# Mutations in a nanobody designed against a bacterial acetyltransferase

The target is a bacterial acetyltransferase.

Target sequence: MSEPTITDVPEQHRYEISVDGVRAGLAAYHDSGDQRDFHHTEIDKAFGGQGLASKLIAYALADTKAAGKQIVPSCSFVEAYVAKHPEYAAQ

Starting nanobody, numbered sequentially rather than by an antibody scheme: QVQLVESGGGLVQAGGSLRLSCAASGFTVEGVSSRWYRQAPGKEREWVAAITGLDDDAYYADSVKGRFTISRDNAKNTVYLQMNSLKPEDTAVYYCNVFKRDSSGRWRYYWGQGTQVTVSA

Here is the predicted structure of the unmutated complex.
Amino acid sequence: MSEPTITDVPEQHRYEISVDGVRAGLAAYHDSGDQRDFHHTEIDKAFGGQGLASKLIAYALADTKAAGKQIVPSCSFVEAYVAKHPEYAAQ
Amino acid sequence: QVQLVESGGGLVQAGGSLRLSCAASGFTVEGVSSRWYRQAPGKEREWVAAITGLDDDAYYADSVKGRFTISRDNAKNTVYLQMNSLKPEDTAVYYCNVFKRDSSGRWRYYWGQGTQVTVSA
């Protein structure tokens, strides 16, 4: 089994995670200036239980921080992730 | 005007307990991601605990897991940190912090002024 592939799809305002060429999930965002609001995270049930949501969000938040944008965790999964990974929260 | 005011700090012997309060004014704490940080003299500020706004789930730094409990009381518009089994290394100024949208729609972090906790051997 291949490792998951994660890509930013800015035309669709989301990060996508795929396994063996099949899209397994997404992290939708809305940009407002230098703030990126992650308002929806979704993993298809067929791919559940494999840690894909955590991999997707880990990539998306690191990419967002590298782009110099502040992370706004408006969905419950991203809020929980940021709570557990304080490097993405207040300085 | 948004304000956070911490209270409940003080001097306590090792093994003792304290409850810190973070009273909010100018907004309601319901639905707002809230955190506690602490800073010991000569050290960087460190995260202690968080409570999520959407699900009220609590998370803790490893050094305080099982000893500290974060909670929110919406009726009193207050976030709490219950600190049990205190150790001298818990000595620090404790700050509460929220992340919320300001009047212009921009998301900002807001901080209290802190409350001193001193744990004697």

Every structure and effect described here is a computational prediction, with nothing measured in the laboratory.

## L to S at position 54, D to E at position 55, R to N at position 108

In the nanobody's CDR2, L54 rests against target C75, S76 and E79, hydrogen bonding to the last through backbone. Nanobody D55 grazes target S76, while R108 in CDR3 has no steady partner.

The predicted effect is positive, and this variant becomes the working design. S54 loses target C75 but keeps the backbone bond and adds another hydrogen bond to target E79. The other two positions gain nothing, although framework Y37 now bonds to the backbone of target A90. A hydroxyl plausibly suits the target's carboxylate better than leucine does, but no mutation is isolated.

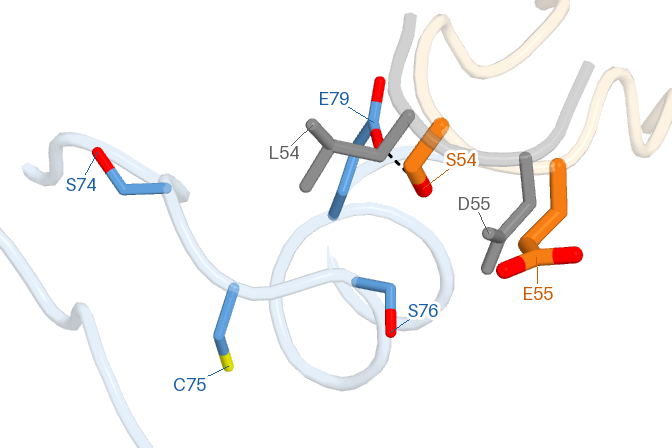
Mutations L to S at position 54 and D to E at position 55 (old side chains gray, new orange) appear beside target S76 and E79 (blue). In every panel, a dashed line is a polar contact in that particular model; a bond that most other predictions lack is treated as absent in the text.

## S to G at position 54, N to L at position 97, R to K at position 106

Nanobody S54 hydrogen bonds to target E79. In CDR3, N97 brushes target A90, and R106 forms a salt bridge with target D34 while lying against target Q35.

The predicted effect is strongly negative, and no reliable pose emerges. Glycine removes a hydroxyl, and lysine keeps arginine's charge without its geometry, so two separate polar contacts may suffer together.

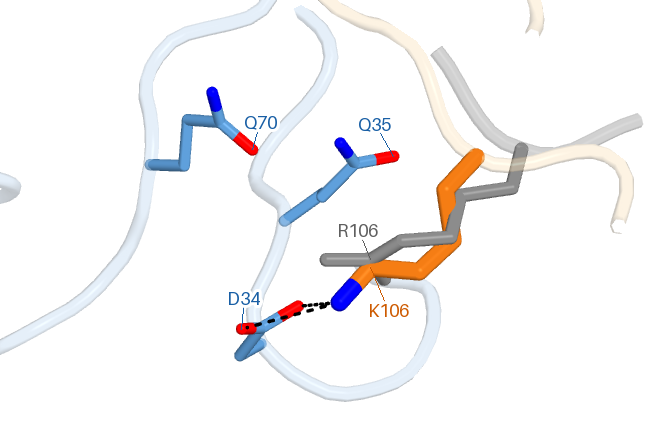
R to K at position 106 is shown with target D34, Q35 and Q70.

## T to I at position 52, S to K at position 54, Y to M at position 59

All three positions lie in CDR2, where T52 and S54 meet target E79 and Y59 covers target A80, A83 and K84.

Together the mutations have a large negative predicted effect, leaving the nanobody's placement uncertain. Losing small hydroxyl-bearing residues around the glutamate, or the flat ring against the helix, could account for it.

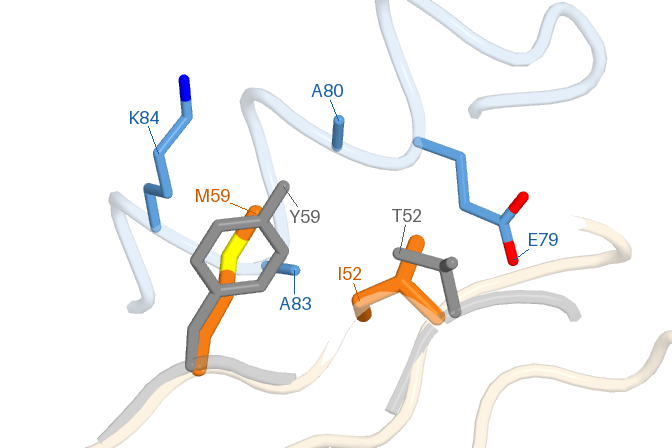
T to I at position 52 and Y to M at position 59 are overlaid on the earlier pose, near target E79, A83 and K84.

## T to K at position 52, S to N at position 54

Nanobody T52 sits against target E79, and S54 hydrogen bonds to the same residue.

The prediction is sharply negative, with no dependable complex. Lysine might seem a natural partner for glutamate, but size and hydrogen bond geometry may matter more here than opposite charge.

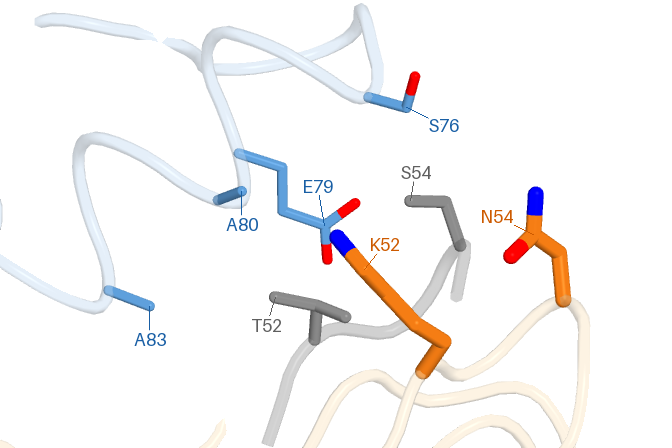
T to K at position 52 and S to N at position 54 appear with target S76 and E79.

## G to D at position 53, S to T at position 54

Nanobody G53 makes a backbone hydrogen bond to target E79, alongside the bonds from S54.

This pair has a strongly negative predicted effect, and its contacts cannot be assigned. Aspartate would bring a like charge close to the glutamate, making repulsion plausible, although threonine's extra methyl could also crowd the loop.

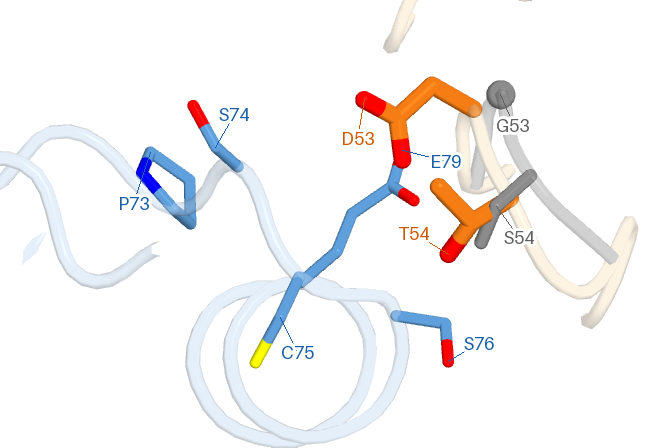
G to D at position 53 and S to T at position 54 are superimposed on the earlier pose, beside target S76 and E79.

## S to T at position 33, K to A at position 100

S33 in CDR1 only just reaches target E79, and K100 in CDR3 makes no lasting contact.

Here the predicted effect is positive, and both mutations enter the working design. T33 hydrogen bonds to target E79, A100 remains unengaged, and nanobody Y109 loses a bond to the backbone of target A90. Threonine's branch may orient its hydroxyl toward the carboxylate, though removing the lysine could also contribute.

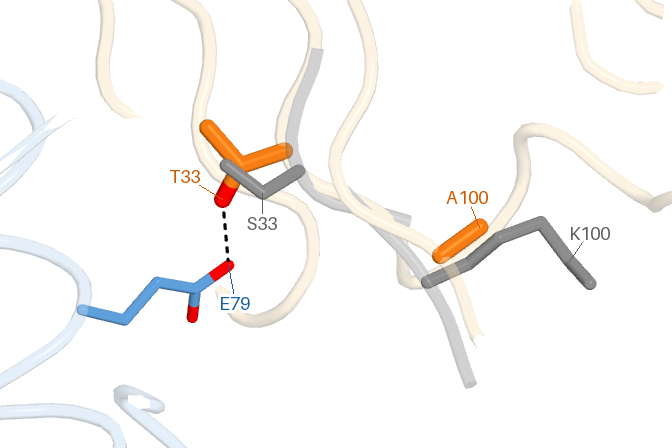
S to T at position 33 and K to A at position 100 are drawn with target E79.

## D to T at position 102, W to Y at position 107

Within CDR3, D102 has no stable partner, whereas W107 leans on target V72 and makes a backbone hydrogen bond to target Q35.

The predicted effect is about neutral, so the working design stands. Y107 keeps both interactions and T102 adds none, suggesting that another aromatic ring can do the tryptophan's job.

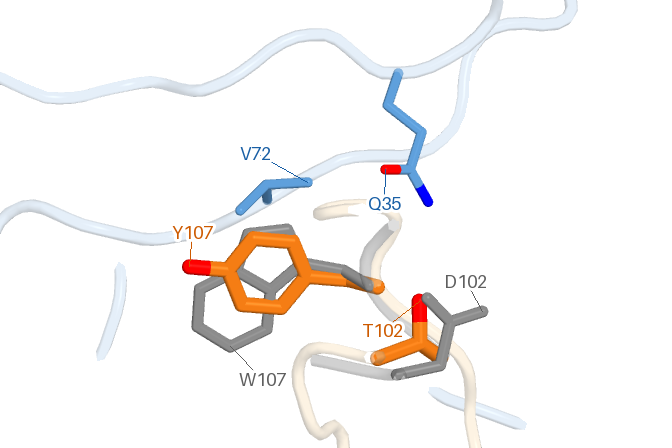
D to T at position 102 and W to Y at position 107 appear with target Q35 and V72.

## R to N at position 35, T to R at position 52, E to D at position 55

R35 in CDR1 contacts target A89. In CDR2, T52 meets target E79 and E55 skims target S76.

A large negative effect is predicted, without a trustworthy pose. Position 55 merely regains its starting residue, so suspicion falls on the shortened side chain at 35 and the much longer one at 52.

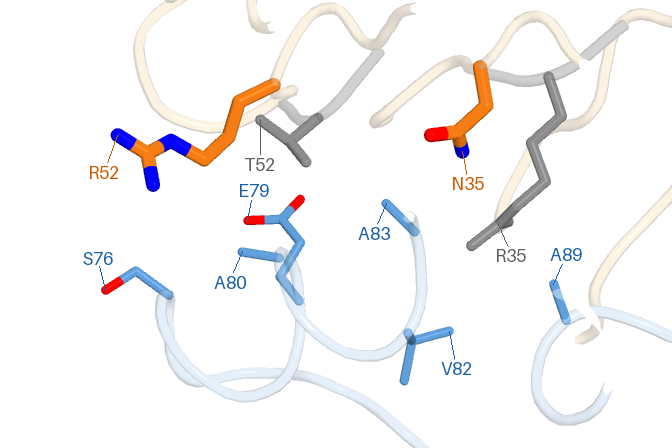
R to N at position 35 and T to R at position 52 are shown with target E79, A83 and A89.

## S to G at position 54, F to I at position 99, R to L at position 106

Nanobody S54 bonds to target E79. In CDR3, F99 lies across target Q70, V72 and P73, and R106 pairs with target D34.

The predicted effect is heavily negative, and the binding mode is unresolved. Leucine cannot form a salt bridge, glycine has no hydroxyl, and isoleucine may cover the strand less fully than phenylalanine.

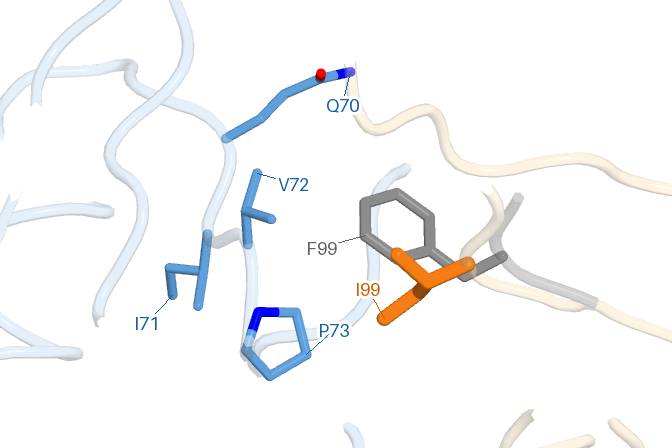
F to I at position 99 is drawn beside target Q70, V72 and P73.

## E to S at position 30, G to S at position 53, R to K at position 101

Neither E30 in CDR1 nor R101 in CDR3 steadily contacts the target, while nanobody G53 has its backbone bond to target E79.

With a positive predicted effect, this variant becomes the working design. S53 keeps the backbone bond and adds a second hydrogen bond to target E79, while nanobody S54 loses both of its own. S30 and K101 remain unengaged. Position 53 may present the hydroxyl more favorably, but removing a negative charge at 30 could also help.

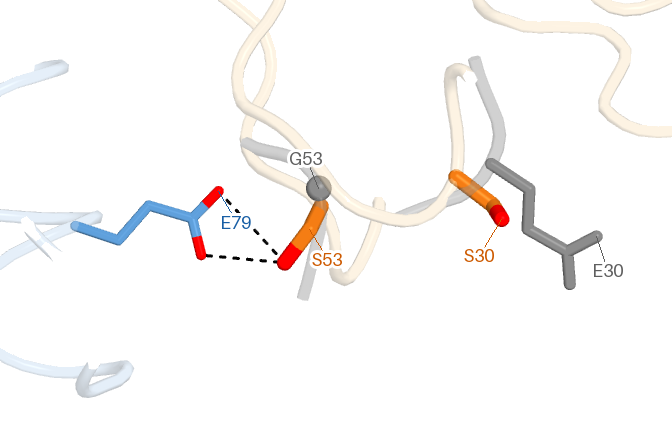
E to S at position 30 and G to S at position 53 appear with target E79.

## V to S at position 32, E to L at position 55, W to Y at position 107

V32 in CDR1 lightly contacts target E79, and nanobody E55 now has no steady partner. Nanobody W107 engages target Q35 and V72.

The predicted effect is negative. The contacts are essentially unchanged and do not explain it. Since Y107 appears earlier in a neutral variant, an effect of positions 32 or 55 on loop shape seems more likely.

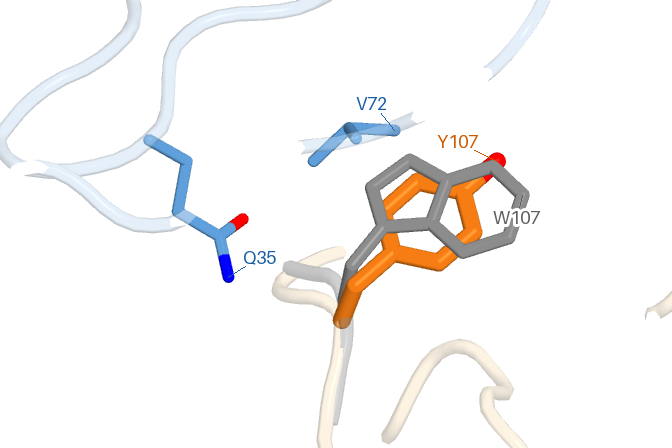
W to Y at position 107 is shown beside target Q35 and V72.

## A to M at position 50, T to I at position 52

In CDR2, A50 faces target A83 and T52 faces target E79, one helical turn apart.

The outcome is a strongly negative predicted effect and an uncertain pose. An alanine pair implies close approach, which methionine could obstruct, while isoleucine adds bulk and removes a hydroxyl beside the glutamate.

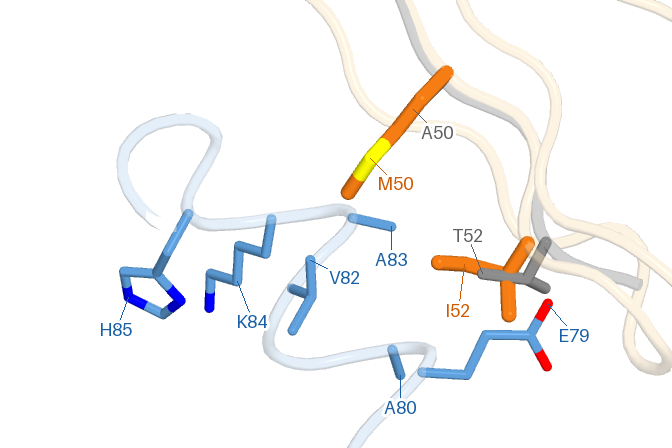
A to M at position 50 and T to I at position 52 are overlaid on the earlier pose, with target E79 and A83.

## R to K at position 106, W to R at position 107

Nanobody R106 supplies the salt bridge to target D34, and neighboring W107 covers target V72. Both contact target Q35.

The predicted effect is markedly negative, with no convincing placement. Extra positive charge near the aspartate apparently cannot make up for losing the ring over the valine, the original arginine, or both.

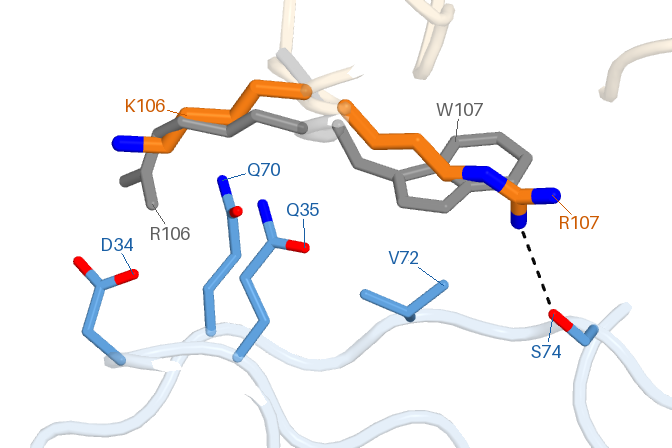
R to K at position 106 and W to R at position 107 appear with target D34, Q35 and V72.

## Y to L at position 59, F to L at position 99

Nanobody Y59 rests on target A83 and K84, and nanobody F99 spans target Q70, V72 and P73.

Replacing both rings has a large negative predicted effect, and the pose shifts. L59 moves to target E79, and L99 retains only target V72. Nanobody R35 leaves target A89 for a salt bridge with target E79, while nanobody T33 and Y37 lose their hydrogen bonds. One or both rings probably keep the interface in register.

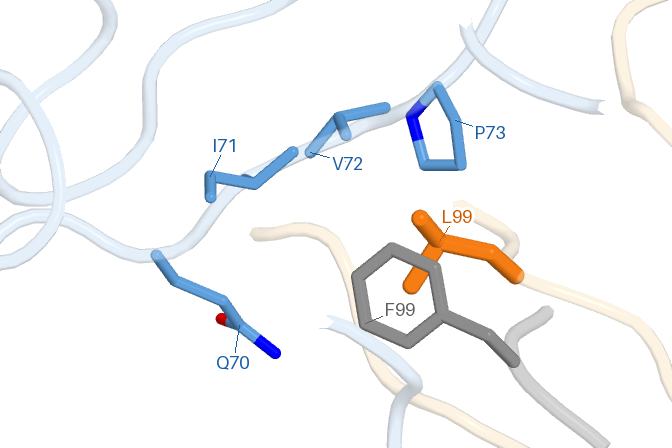
F to L at position 99 is shown with target Q70, V72 and P73.

## N to R at position 97, Y to R at position 109

In CDR3, N97 grazes target A90. Nanobody Y109 lies against target A89 and A90, and again bonds to the latter's backbone in the working design.

The prediction is strongly negative, and no clear pose results. Two long, charged side chains seem poorly matched to these small, nonpolar target residues.

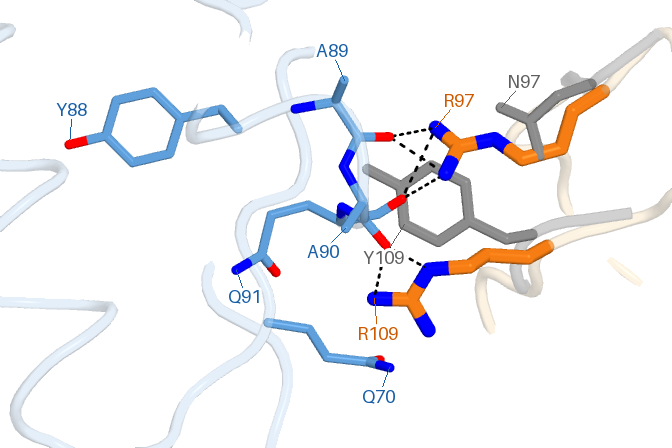
N to R at position 97 and Y to R at position 109 are drawn near target A89 and A90.

## Y to D at position 59, R to N at position 106, W to Q at position 107

Nanobody Y59 contacts target A83 and K84, while R106 and W107 in CDR3 together engage target D34, Q35 and V72.

The predicted effect is severely negative, leaving the complex poorly defined. Smaller polar residues presumably sacrifice aromatic packing at two sites as well as the salt bridge.

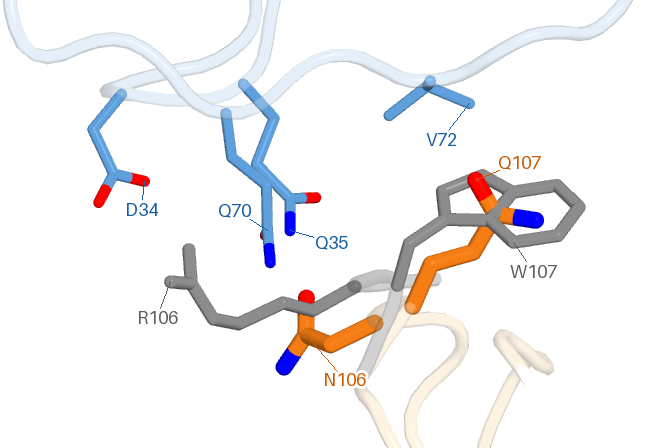
R to N at position 106 and W to Q at position 107 are superimposed on the earlier pose, beside target D34, Q35 and V72.

## R to Y at position 35, R to I at position 106

Nanobody R35 touches target A89, and nanobody R106 engages target D34 and Q35.

Exchanging both arginines gives a large negative predicted effect. Y35 only brushes target V82 and A83, and I106 scarcely reaches target Q35. The missing salt bridge is a likely cause, though inseparable from the lost packing at position 35.

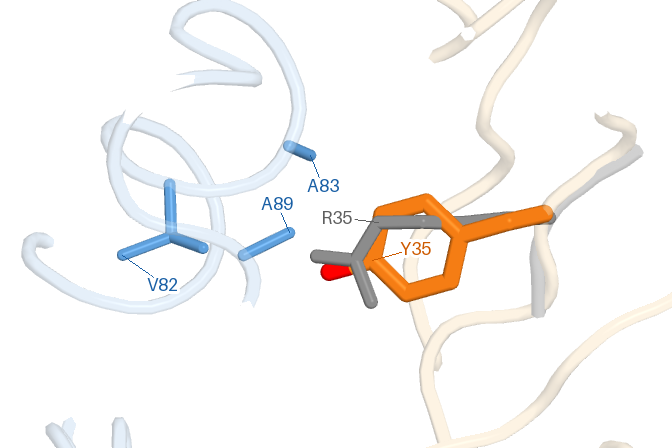
R to Y at position 35 appears with target V82, A83 and A89.

## T to V at position 52, Y to W at position 59, Y to H at position 109

Nanobody T52 meets target E79. Its Y59 covers target A83 and K84, and its Y109 engages target A89 and A90.

The predicted effect is strongly negative. V52 keeps its contact and W59 adds target A80, but H109 retains only packing against target A90, whose backbone loses its bonds to nanobody positions 37 and 109. Those bonds may matter more than the added packing.

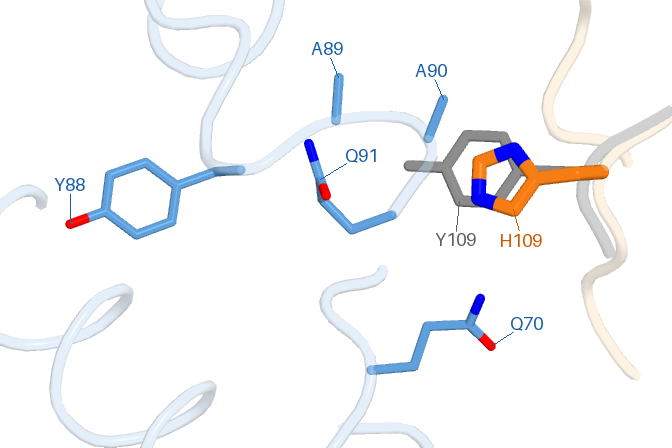
Y to H at position 109 is shown beside target A89 and A90.

## T to S at position 33, F to N at position 99, R to D at position 106

Nanobody T33 bonds to target E79. In CDR3, F99 covers the strand around target V72 and R106 pairs with target D34.

A large negative effect is predicted, and the nanobody cannot be placed with confidence. Serine is the starting residue at 33, so the likelier causes are the lost ring and an aspartate facing another aspartate.

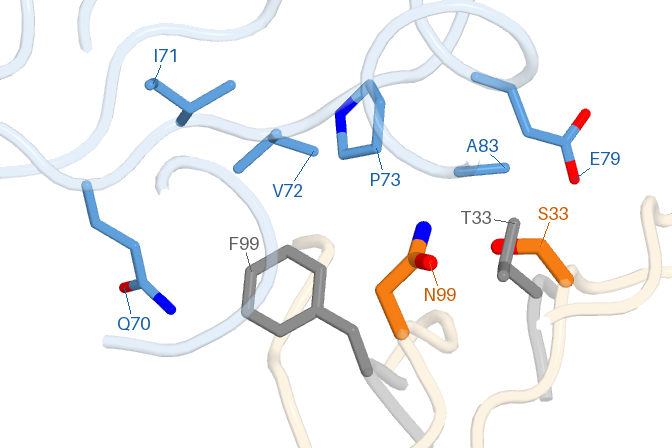
T to S at position 33 and F to N at position 99 appear with target V72, P73 and E79.

## The resulting design and what the predictions favor

The best design overall is: QVQLVESGGGLVQAGGSLRLSCAASGFTVSGVTSRWYRQAPGKEREWVAAITSSEDDAYYADSVKGRFTISRDNAKNTVYLQMNSLKPEDTAVYYCNVFAKDSSGRWNYYWGQGTQVTVSA

It carries S30, T33, S53, S54, E55, A100, K101 and N108 in place of the starting residues. Their combined predicted effect is strongly positive, and the modelled interface is confident.

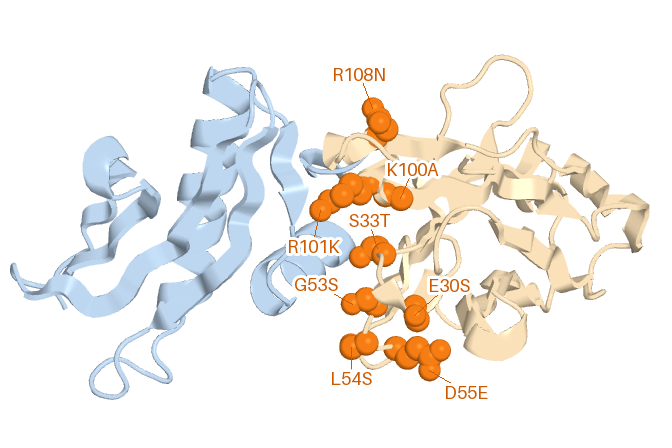
The whole final complex shows the target in pale blue, the nanobody in pale orange and the mutated side chains as orange spheres.

Because every variant combines mutations, preferences at single positions remain inferences. Around target E79, the predictions favor small hydroxyl-bearing nanobody residues, with T33 and S53 donating hydrogen bonds and T52 packing alongside. Further along the target helix, they favor a small residue at nanobody position 50, tyrosine at 59, and framework W47 against target P86.

On the strands, the favored nanobody places F99 and an aromatic residue at 107, tryptophan or tyrosine, against target V72, with its R106 bridging to target D34. Nanobody R35, Y37, Y109 and W111 surround target A89 and A90, with both tyrosines bonding to the target backbone.

The predictions disfavor bulky or charged side chains at nanobody positions 50, 52 and 53, loss of the aromatic residues, and replacement of R106, even by lysine.